# Reading a minibinder's interface with Imm1

The surface that this minibinder covers on the gammaproteobacterial immunity protein Imm1 consists mostly of β-strands. Glycines leave stretches of backbone accessible, among hydrophobic, aromatic and charged side chains.

Target sequence: MNTILGGYILDADSVRQQLPAVFDPNYSTIMNVLSSLKEANGVIGLRCQPEPEAGPYELMLYSDDGNFLLMLNEFDEDGDSSVRSINKSGSDSSLISILGDLYSAKSITRDFQLVCSIFKAFAATGNVSELLMN

Starting binder, 65 residues: MPRVEADRVIAPDGRVIFVFQRADGRWVEVPTAAVRAAQAFPDLTIPVKDDDGRPRRIRLREDAR

Predicted complex (target, then binder):
């Protein structure tokens, strides 16, 4: 499986600072790039190249003030896209702002190690456990 | 699937959005997730559906700074 790592960091003036694209990144590169959002706002993604006919093709991290939102985009058999996210059991119904938009708190984590584990799983297998992202 | 370039505009409420025009002349807003993906991968096209459910691939046309 081949992937492209991409993204951007938002600076103090909310100006987008592009990260260089990395083709077929190793785990060390993925973890180093993810670390740039541990303390900063922005977006990092890992996309399959080529895109598969069906299944997961793109894992996205959105980072805002230490809140992490992960979205796993996938194709169904008809070619339509759907999204999976973290779904915490027992979570309240509150909303958290991520980069100017509101999301369910149950889809958001502050656990950076969990973010790294999810990216590693996607890079290794092209998927993430449905128990964790559904 | 058809490729379109989505233009950056300021919505009436002041938000920055991206829109593309359908062949019938109607404007469609690009979903936020697709905007962020297109910004993360500026050399790729991103799959979206318009408001009829028709598949498209988009690029953003942004002003450079």
């Amino acid at each position: 499986m081949n992937t492209i790592l991409g993204g951007y960091i938002l600076d103090a003036d909310s100006v987008r600072q592009q990260l260089p694209a990395v083709f077929d990144p190793n785990y060390s590169t993925i973890m180093n790039v993810l670390s740039s959002l541990k303390e900063a706002n922005g977006v990092i993604g890992l996309r399959c190249q080529p895109e598969p006919e069906a299944g997961p093709y793109e894992l996205m991290l959105y980072s805002d003030d230490g809140n992490f939102l992960l979205m796993l985009n996938e194709f169904d058999e008809d070619g339509d896209s759907s999204v999976r996210s973290i779904n915490k059991s027992g979570s309240d119904s509150s909303l958290i702002s991520i980069l100017g938009d509101l999301y369910s708190a149950k889809s958001i984590t502050r656990d950076f190690q969990l973010v790294c584990s999810i990216f590693k799983a996607f890079a290794a297998t092209g998927n993430v456990s449905e128990l964790l992202m559904n | 699937m058809p490729r379109v370039e989505a233009d950056r505009v300021i919505a009436p409420d002041g938000r920055v959005i991206f829109v593309f025009q359908r062949a019938d002349g109607r404007w469609v807003e690009v979903p936020t997730a697709a905007v962020r993906a297109a910004q993360a991968f500026p050399d790729l096209t991103i799959p979206v559906k318009d408001d009829d459910g028709r598949p498209r691939r988009i690029r953003l046309r942004e002003d450079a700074r």

The binder's first helix presents R36, Q39 and A40 to this surface, and the following loop adds F41, P42 and L44. Farther along, its P47 rests against target Y57 and F75, while its K49, R57 and E62 pair with target D80, E51 and R16, respectively.

Each candidate is made by mutating the template, the best design so far. All structures and binding effects here come from computation, not measurement.

## The binder's strands and loops

The first candidate carries F18->Y, in the binder's second strand, where the phenylalanine has no lasting contact with Imm1. It would seem that this mutation leaves predicted affinity lower, so the starting design remains the template. The tyrosine makes no lasting contact either, and the interface offers no explanation for the loss.

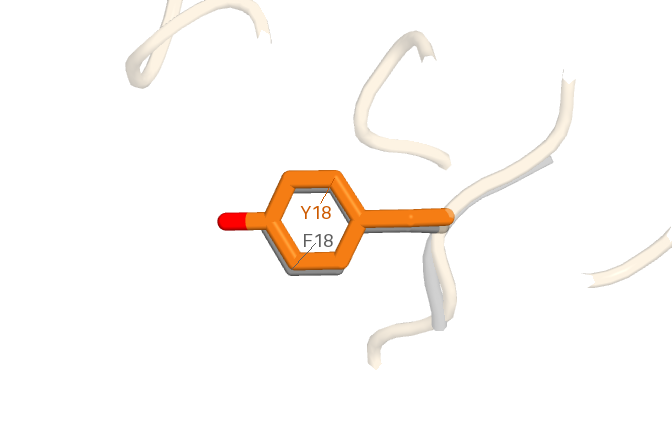
F18->Y, with the old side chain gray and the new one orange; target residues, blue in close-ups, are too distant to be drawn here. The close-ups each come from a single predicted structure, whose polar contacts are dashed; some don't hold up in repeat predictions, and the text doesn't count them.

The next candidate combines P42->E with R57->K. The loop proline lies against target Q18, and the arginine, in the fifth strand, forms a salt bridge with target E51 near the like-charged target R47. With the pair in place, modelled binding drops, and neither is kept. The glutamate still meets Q18, but the lysine finds no steady partner, and binder R36 loses hydrogen bonds to target I98 and Y103. Lysine's shorter reach or the loss of proline's rigidity could be responsible.

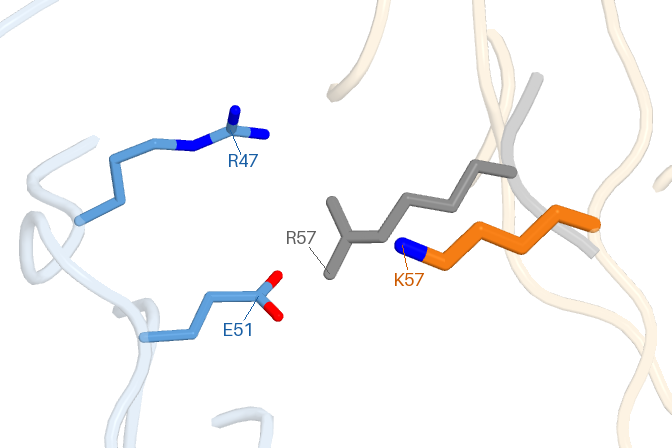
R57->K, shown with target R47 and E51.

D51->P and P55->R alter a loop and the fifth strand, at positions where neither original residue holds on to the target. Here is what they do to this binder: they raise its predicted affinity, and the candidate becomes the template. The new proline makes no steady contact, whereas the arginine hydrogen-bonds to the backbone of target G79. A long side chain reaching an acidic stretch of Imm1 is a plausible benefit, though this pair alone cannot exclude an effect of stiffening the loop.

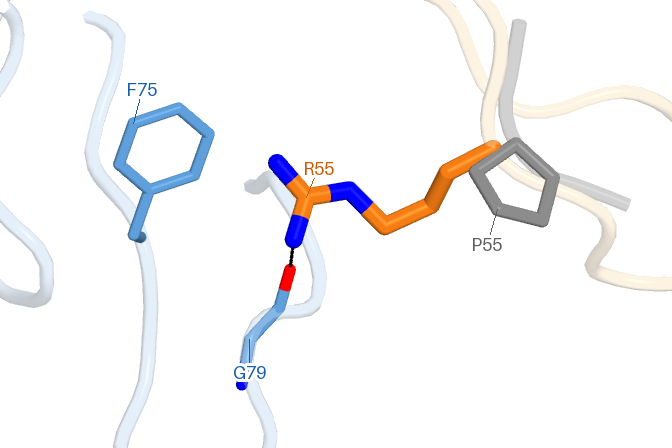
P55->R, shown with target F75 and G79.

Next door in the fifth strand, R56->Y replaces an arginine that has no regular partner on the target. Against the template, this variant's computed affinity is higher, and the mutation is carried forward. The tyrosine does not engage Imm1 either, so contacts do not account for the gain. Tyrosine generally suits β-strands and might steady this one, but that is conjecture.

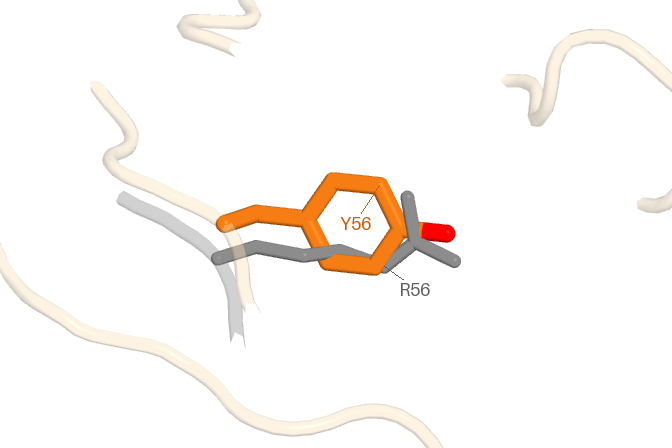
R56->Y, with no target residue near enough to draw.

P42->A removes the proline ring that rests on target Q18. The mutation appears to leave predicted affinity far lower, and it is discarded. Alanine only grazes Q18, and the neighbouring binder F41 trades its contact with target L5 for contacts with E58 and M60. Binder P47 also comes away from target F75. These shifts suggest that the proline both supplies packing and holds the loop in a useful shape.

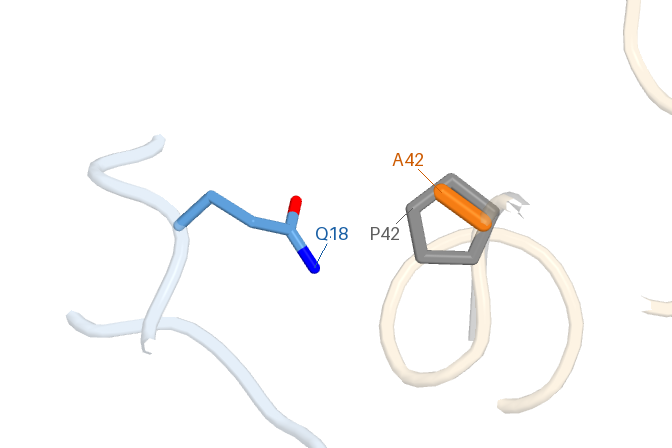
P42->A, shown with target Q18.

P51->D restores the original aspartate at a loop position where proline has no persistent target contact. When this reversal is tried, binding holds about steady in the model, and the template keeps P51. The aspartate is likewise unengaged. Undoing half of a pair helps to assign credit: since position 51 matters little here, the earlier gain probably comes from P55->R.

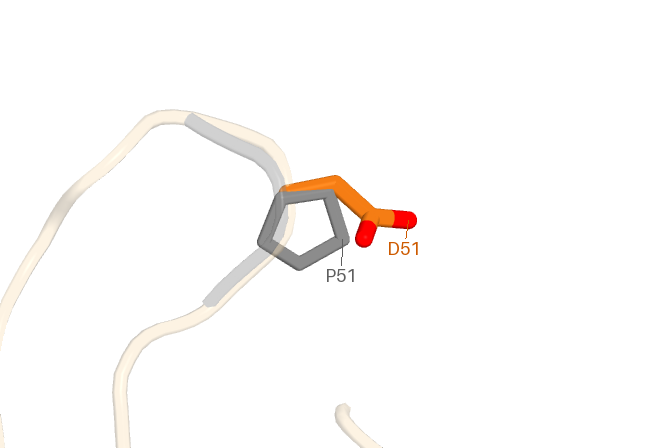
P51->D, with no target residue within drawing range.

## The helix and the loop that follows it

A37->T and A40->L enlarge two alanines in the binder's helix. A37 only brushes target E58 and M60, while the backbone of A40 hydrogen-bonds to the backbone of target G7 and to target Q18. Their effect on this binder is a large fall in predicted affinity, and both are dropped. The threonine hydrogen-bonds to E58 and the leucine presses against target G7, Y8, V43 and M60, yet the backbone bond to G7 disappears. So do the bonds from binder R36 to the target backbone. Leucine may be wedging the helix out of place, although the threonine could share the blame.

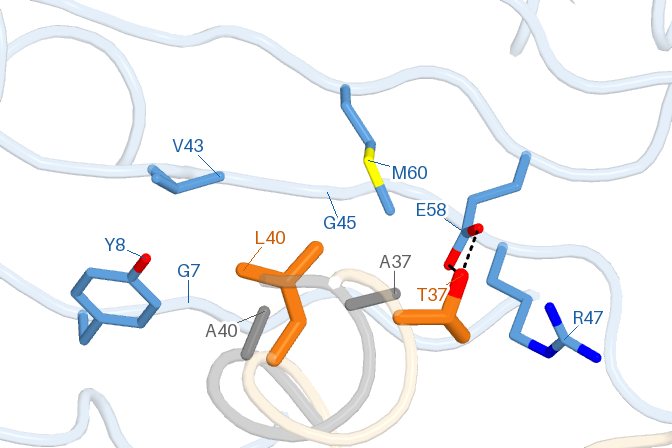
A40->L and A37->T, shown with target G7, Y8, V43, G45, R47, E58 and M60.

T32->K changes a helix residue at the fringe of target D101, and P42->Q replaces the proline lying on target Q18. Relative to the template, expected affinity is lower, so the template stands. The new contacts look attractive: a salt bridge from lysine to D101, and a hydrogen bond plus packing from glutamine to Q18. However, binder R36, Q39 and F41 lose contacts with target I98, Y8 and L5, respectively. The local gains apparently fail to repay the disturbance around them.

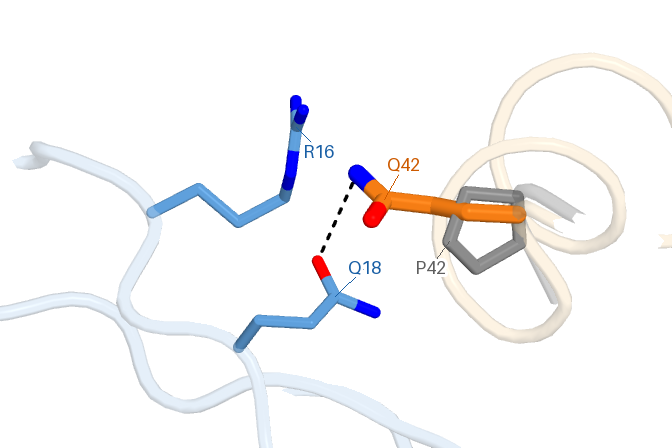
P42->Q, shown with target R16 and Q18.

Another candidate joins R36->F to A40->S. The arginine lies against target Y62 and L99, pairs with D101, and hydrogen-bonds to Y103 and the backbone of I98 and L99; the alanine bonds through its backbone to target G7 and Q18. It would seem that these mutations leave modelled affinity much lower, and neither is retained. Serine preserves the alanine's bonds. Phenylalanine contacts target V43, Y62 and L99 but can make none of arginine's polar interactions. That loss is the likelier cause, though the two mutations are not separated.

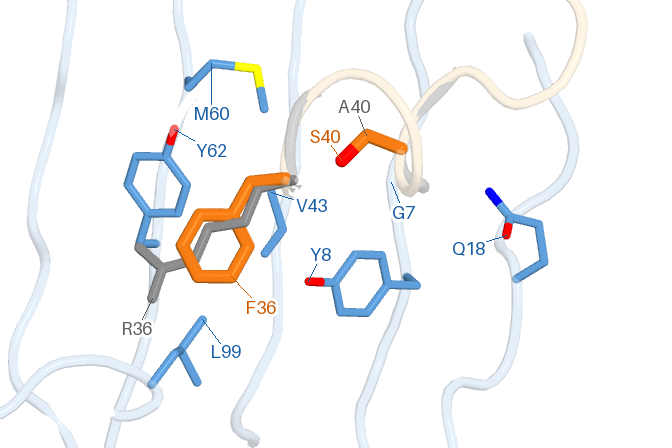
R36->F and A40->S, shown with target G7, Y8, Q18, V43, M60, Y62 and L99.

P42->N puts a short amide where the proline meets target Q18. With asparagine tried here, computed binding drops sharply, and proline stays. The new side chain hardly reaches Q18. Binder T32 picks up contact with target D101, while binder R36 loses its salt bridge to that residue and its bonds to target I98 and Y103. A change in this loop seems able to reseat the helix before it.

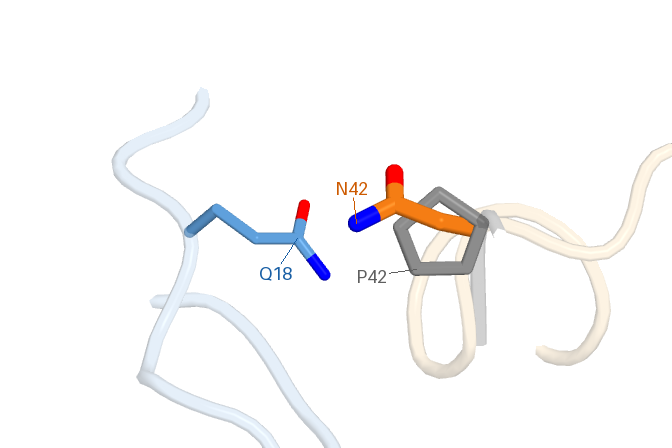
P42->N, shown with target Q18.

A37->K in the helix comes with I46->T in the fourth strand. The alanine makes only glancing contact with target E58 and M60, as does the isoleucine with target R47. Here is what the pair does: it raises predicted affinity, giving a new template. The lysine lies along E58 and M60, forms a salt bridge with E58 and hydrogen-bonds to target Y57. The threonine remains marginal, though binder L44 and the backbone of T45 now engage R47. Lysine's flexible stem and charged tip suit a methionine beside a glutamate, which may explain the gain, but a contribution from threonine cannot be excluded.

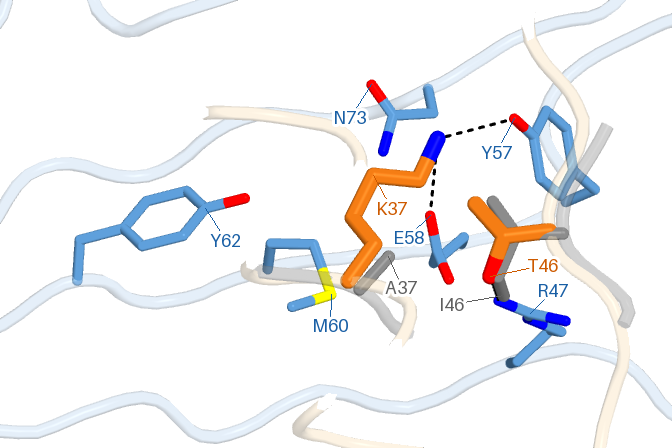
A37->K and I46->T, shown with target R47, Y57, E58, M60, Y62 and N73.

## The central patch and the charged rim

F41->Q and P47->F change two packing residues. The loop phenylalanine spreads over target I4, L5, G6, G45, L46 and R47, and the fourth-strand proline sits against target Y57 and F75. This variant's predicted affinity is far below the template's, and it is set aside. Glutamine retains only R47 from the old patch. The new phenylalanine keeps the proline's partners and adds target E51, while binder K37 loses its bond to Y57. Glycines in a strand leave room for a flat ring, so uncovering that patch probably costs more than any packing gained elsewhere.

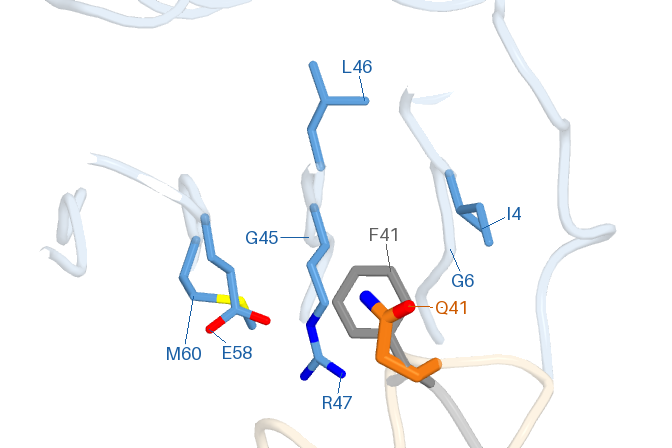
F41->Q, shown with target I4, G6, G45, L46, R47, E58 and M60.

R57->P and E62->F replace the strand arginine paired with target E51 and the loop glutamate paired with target R16. Together they appear to leave computed affinity far lower, so the template is unchanged. Neither new residue keeps a steady contact, although binder D63 takes over the pairing with R16. The lost E51 bridge may matter, and proline, which lacks a backbone NH, may also distort the strand.

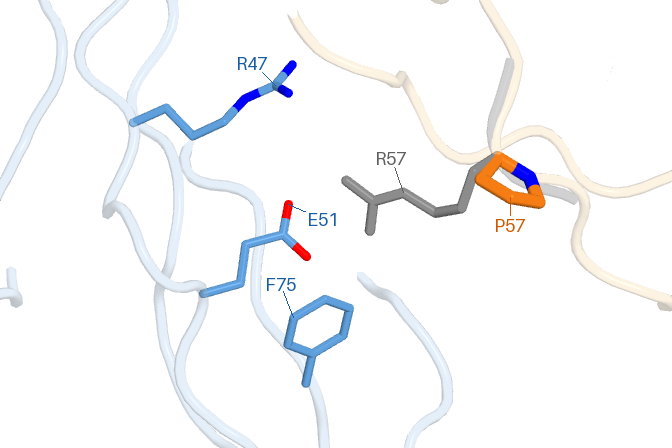
R57->P, shown with target R47, E51 and F75.

## The helix's contact face

A40->M, made alone, lengthens the residue whose backbone bonds to that of target G7. With methionine tried, binding falls steeply in the model, and alanine is retained. The side chain reaches target G7, V43, G45, E58 and M60, but the G7 hydrogen bond is gone, as is the salt bridge from binder K37 to E58. As with leucine, bulk here seems to prevent the close approach of the two backbones, whatever packing it adds.

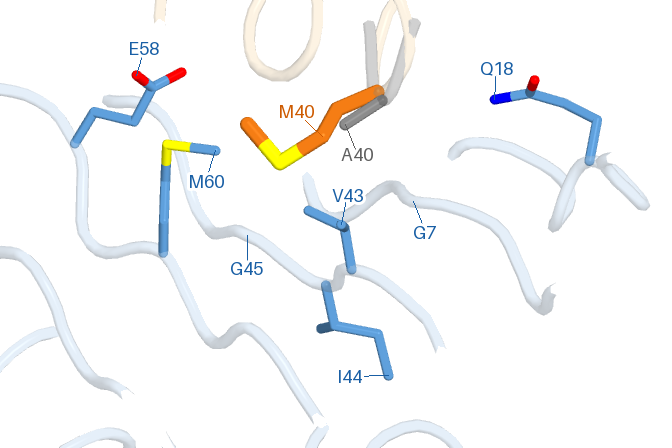
A40->M, shown with target G7, Q18, V43, I44, G45, E58 and M60.

R36->H is paired with the loop mutation L44->E. In this template the arginine contacts target Y62, D101, Y103 and the backbone of L99, and the leucine leans on target R47 and Q49. What the pair does is cut predicted affinity heavily, and it is not adopted. Histidine keeps the L99 bond and adds one to target Y8, but lacks the links to D101 and Y103. Glutamate touches target I4 and hydrogen-bonds to Q49, leaving R47. Histidine is probably too short and too weakly charged to stand in for arginine, and losing leucine's packing may add to the cost.

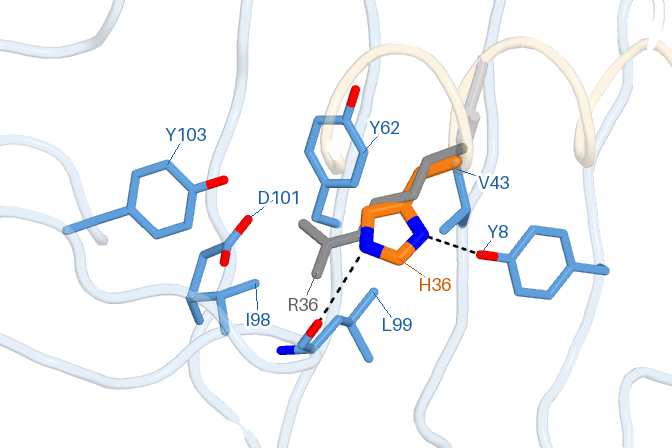
R36->H, shown with target Y8, V43, Y62, I98, L99, D101 and Y103.

R36->K exchanges that same arginine, the partner of target D101 and Y103, for another cation, while T46->A trims a threonine that just skims target R47. Compared with the template, expected affinity is lower, and neither mutation is kept. Lysine preserves the D101 salt bridge and the bond to target L99 but not the one to Y103, and alanine remains peripheral. Charge may thus do part of arginine's job, with its branched hydrogen-bonding tip supplying the rest, though T46->A could also contribute.

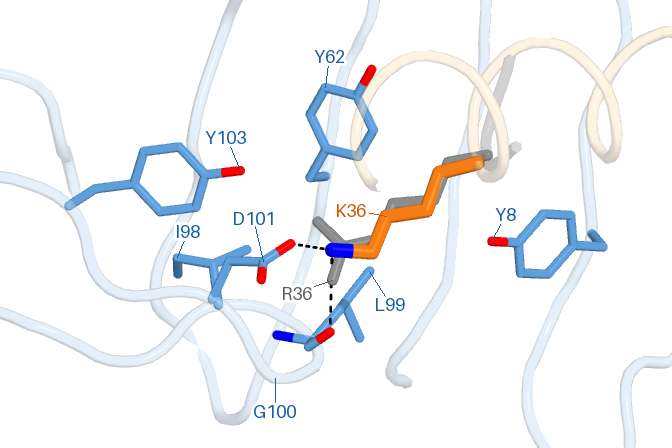
R36->K, shown with target Y8, Y62, I98, L99, G100, D101 and Y103.

## The whole interface

The best design carries A37->K, I46->T, D51->P, P55->R and R56->Y. It is predicted to bind far better than the starting design, and its interface is modelled with confidence.

Final binder: MPRVEADRVIAPDGRVIFVFQRADGRWVEVPTAAVRKAQAFPDLTTPVKDPDGRRYRIRLREDAR

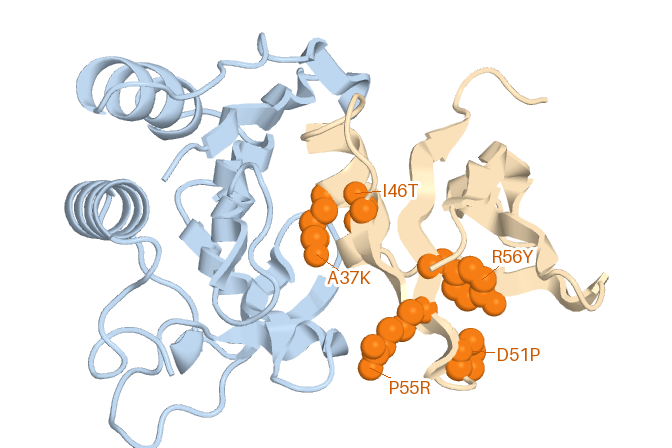
The final complex, with the target pale blue, the binder pale orange and the side chains that differ from the start as orange spheres.

The predictions favor a binder that fits closely over the glycine-rich strands of Imm1: a small alanine at position 40 to let the backbone meet target G7, an aromatic ring at 41 over target G6 and G45, and proline at 42 beside target Q18.

Around that centre, they favor long, positive side chains facing the target's acids. In the final model, binder R36 pairs with target D101, K37 with target E58, K49 and R55 with target D80, and R57 with target E51. Binder F18 and Y56 are preferred for reasons the contacts do not reveal, while position 51 accepts proline or aspartate.

The changes to avoid, on these predictions, are adding bulk at 40 and replacing P42, along with, on the evidence of paired mutations, giving up R36, F41 or R57. Extra contacts are a poor guide when they come at the expense of the backbone bond and charge pairs already in place.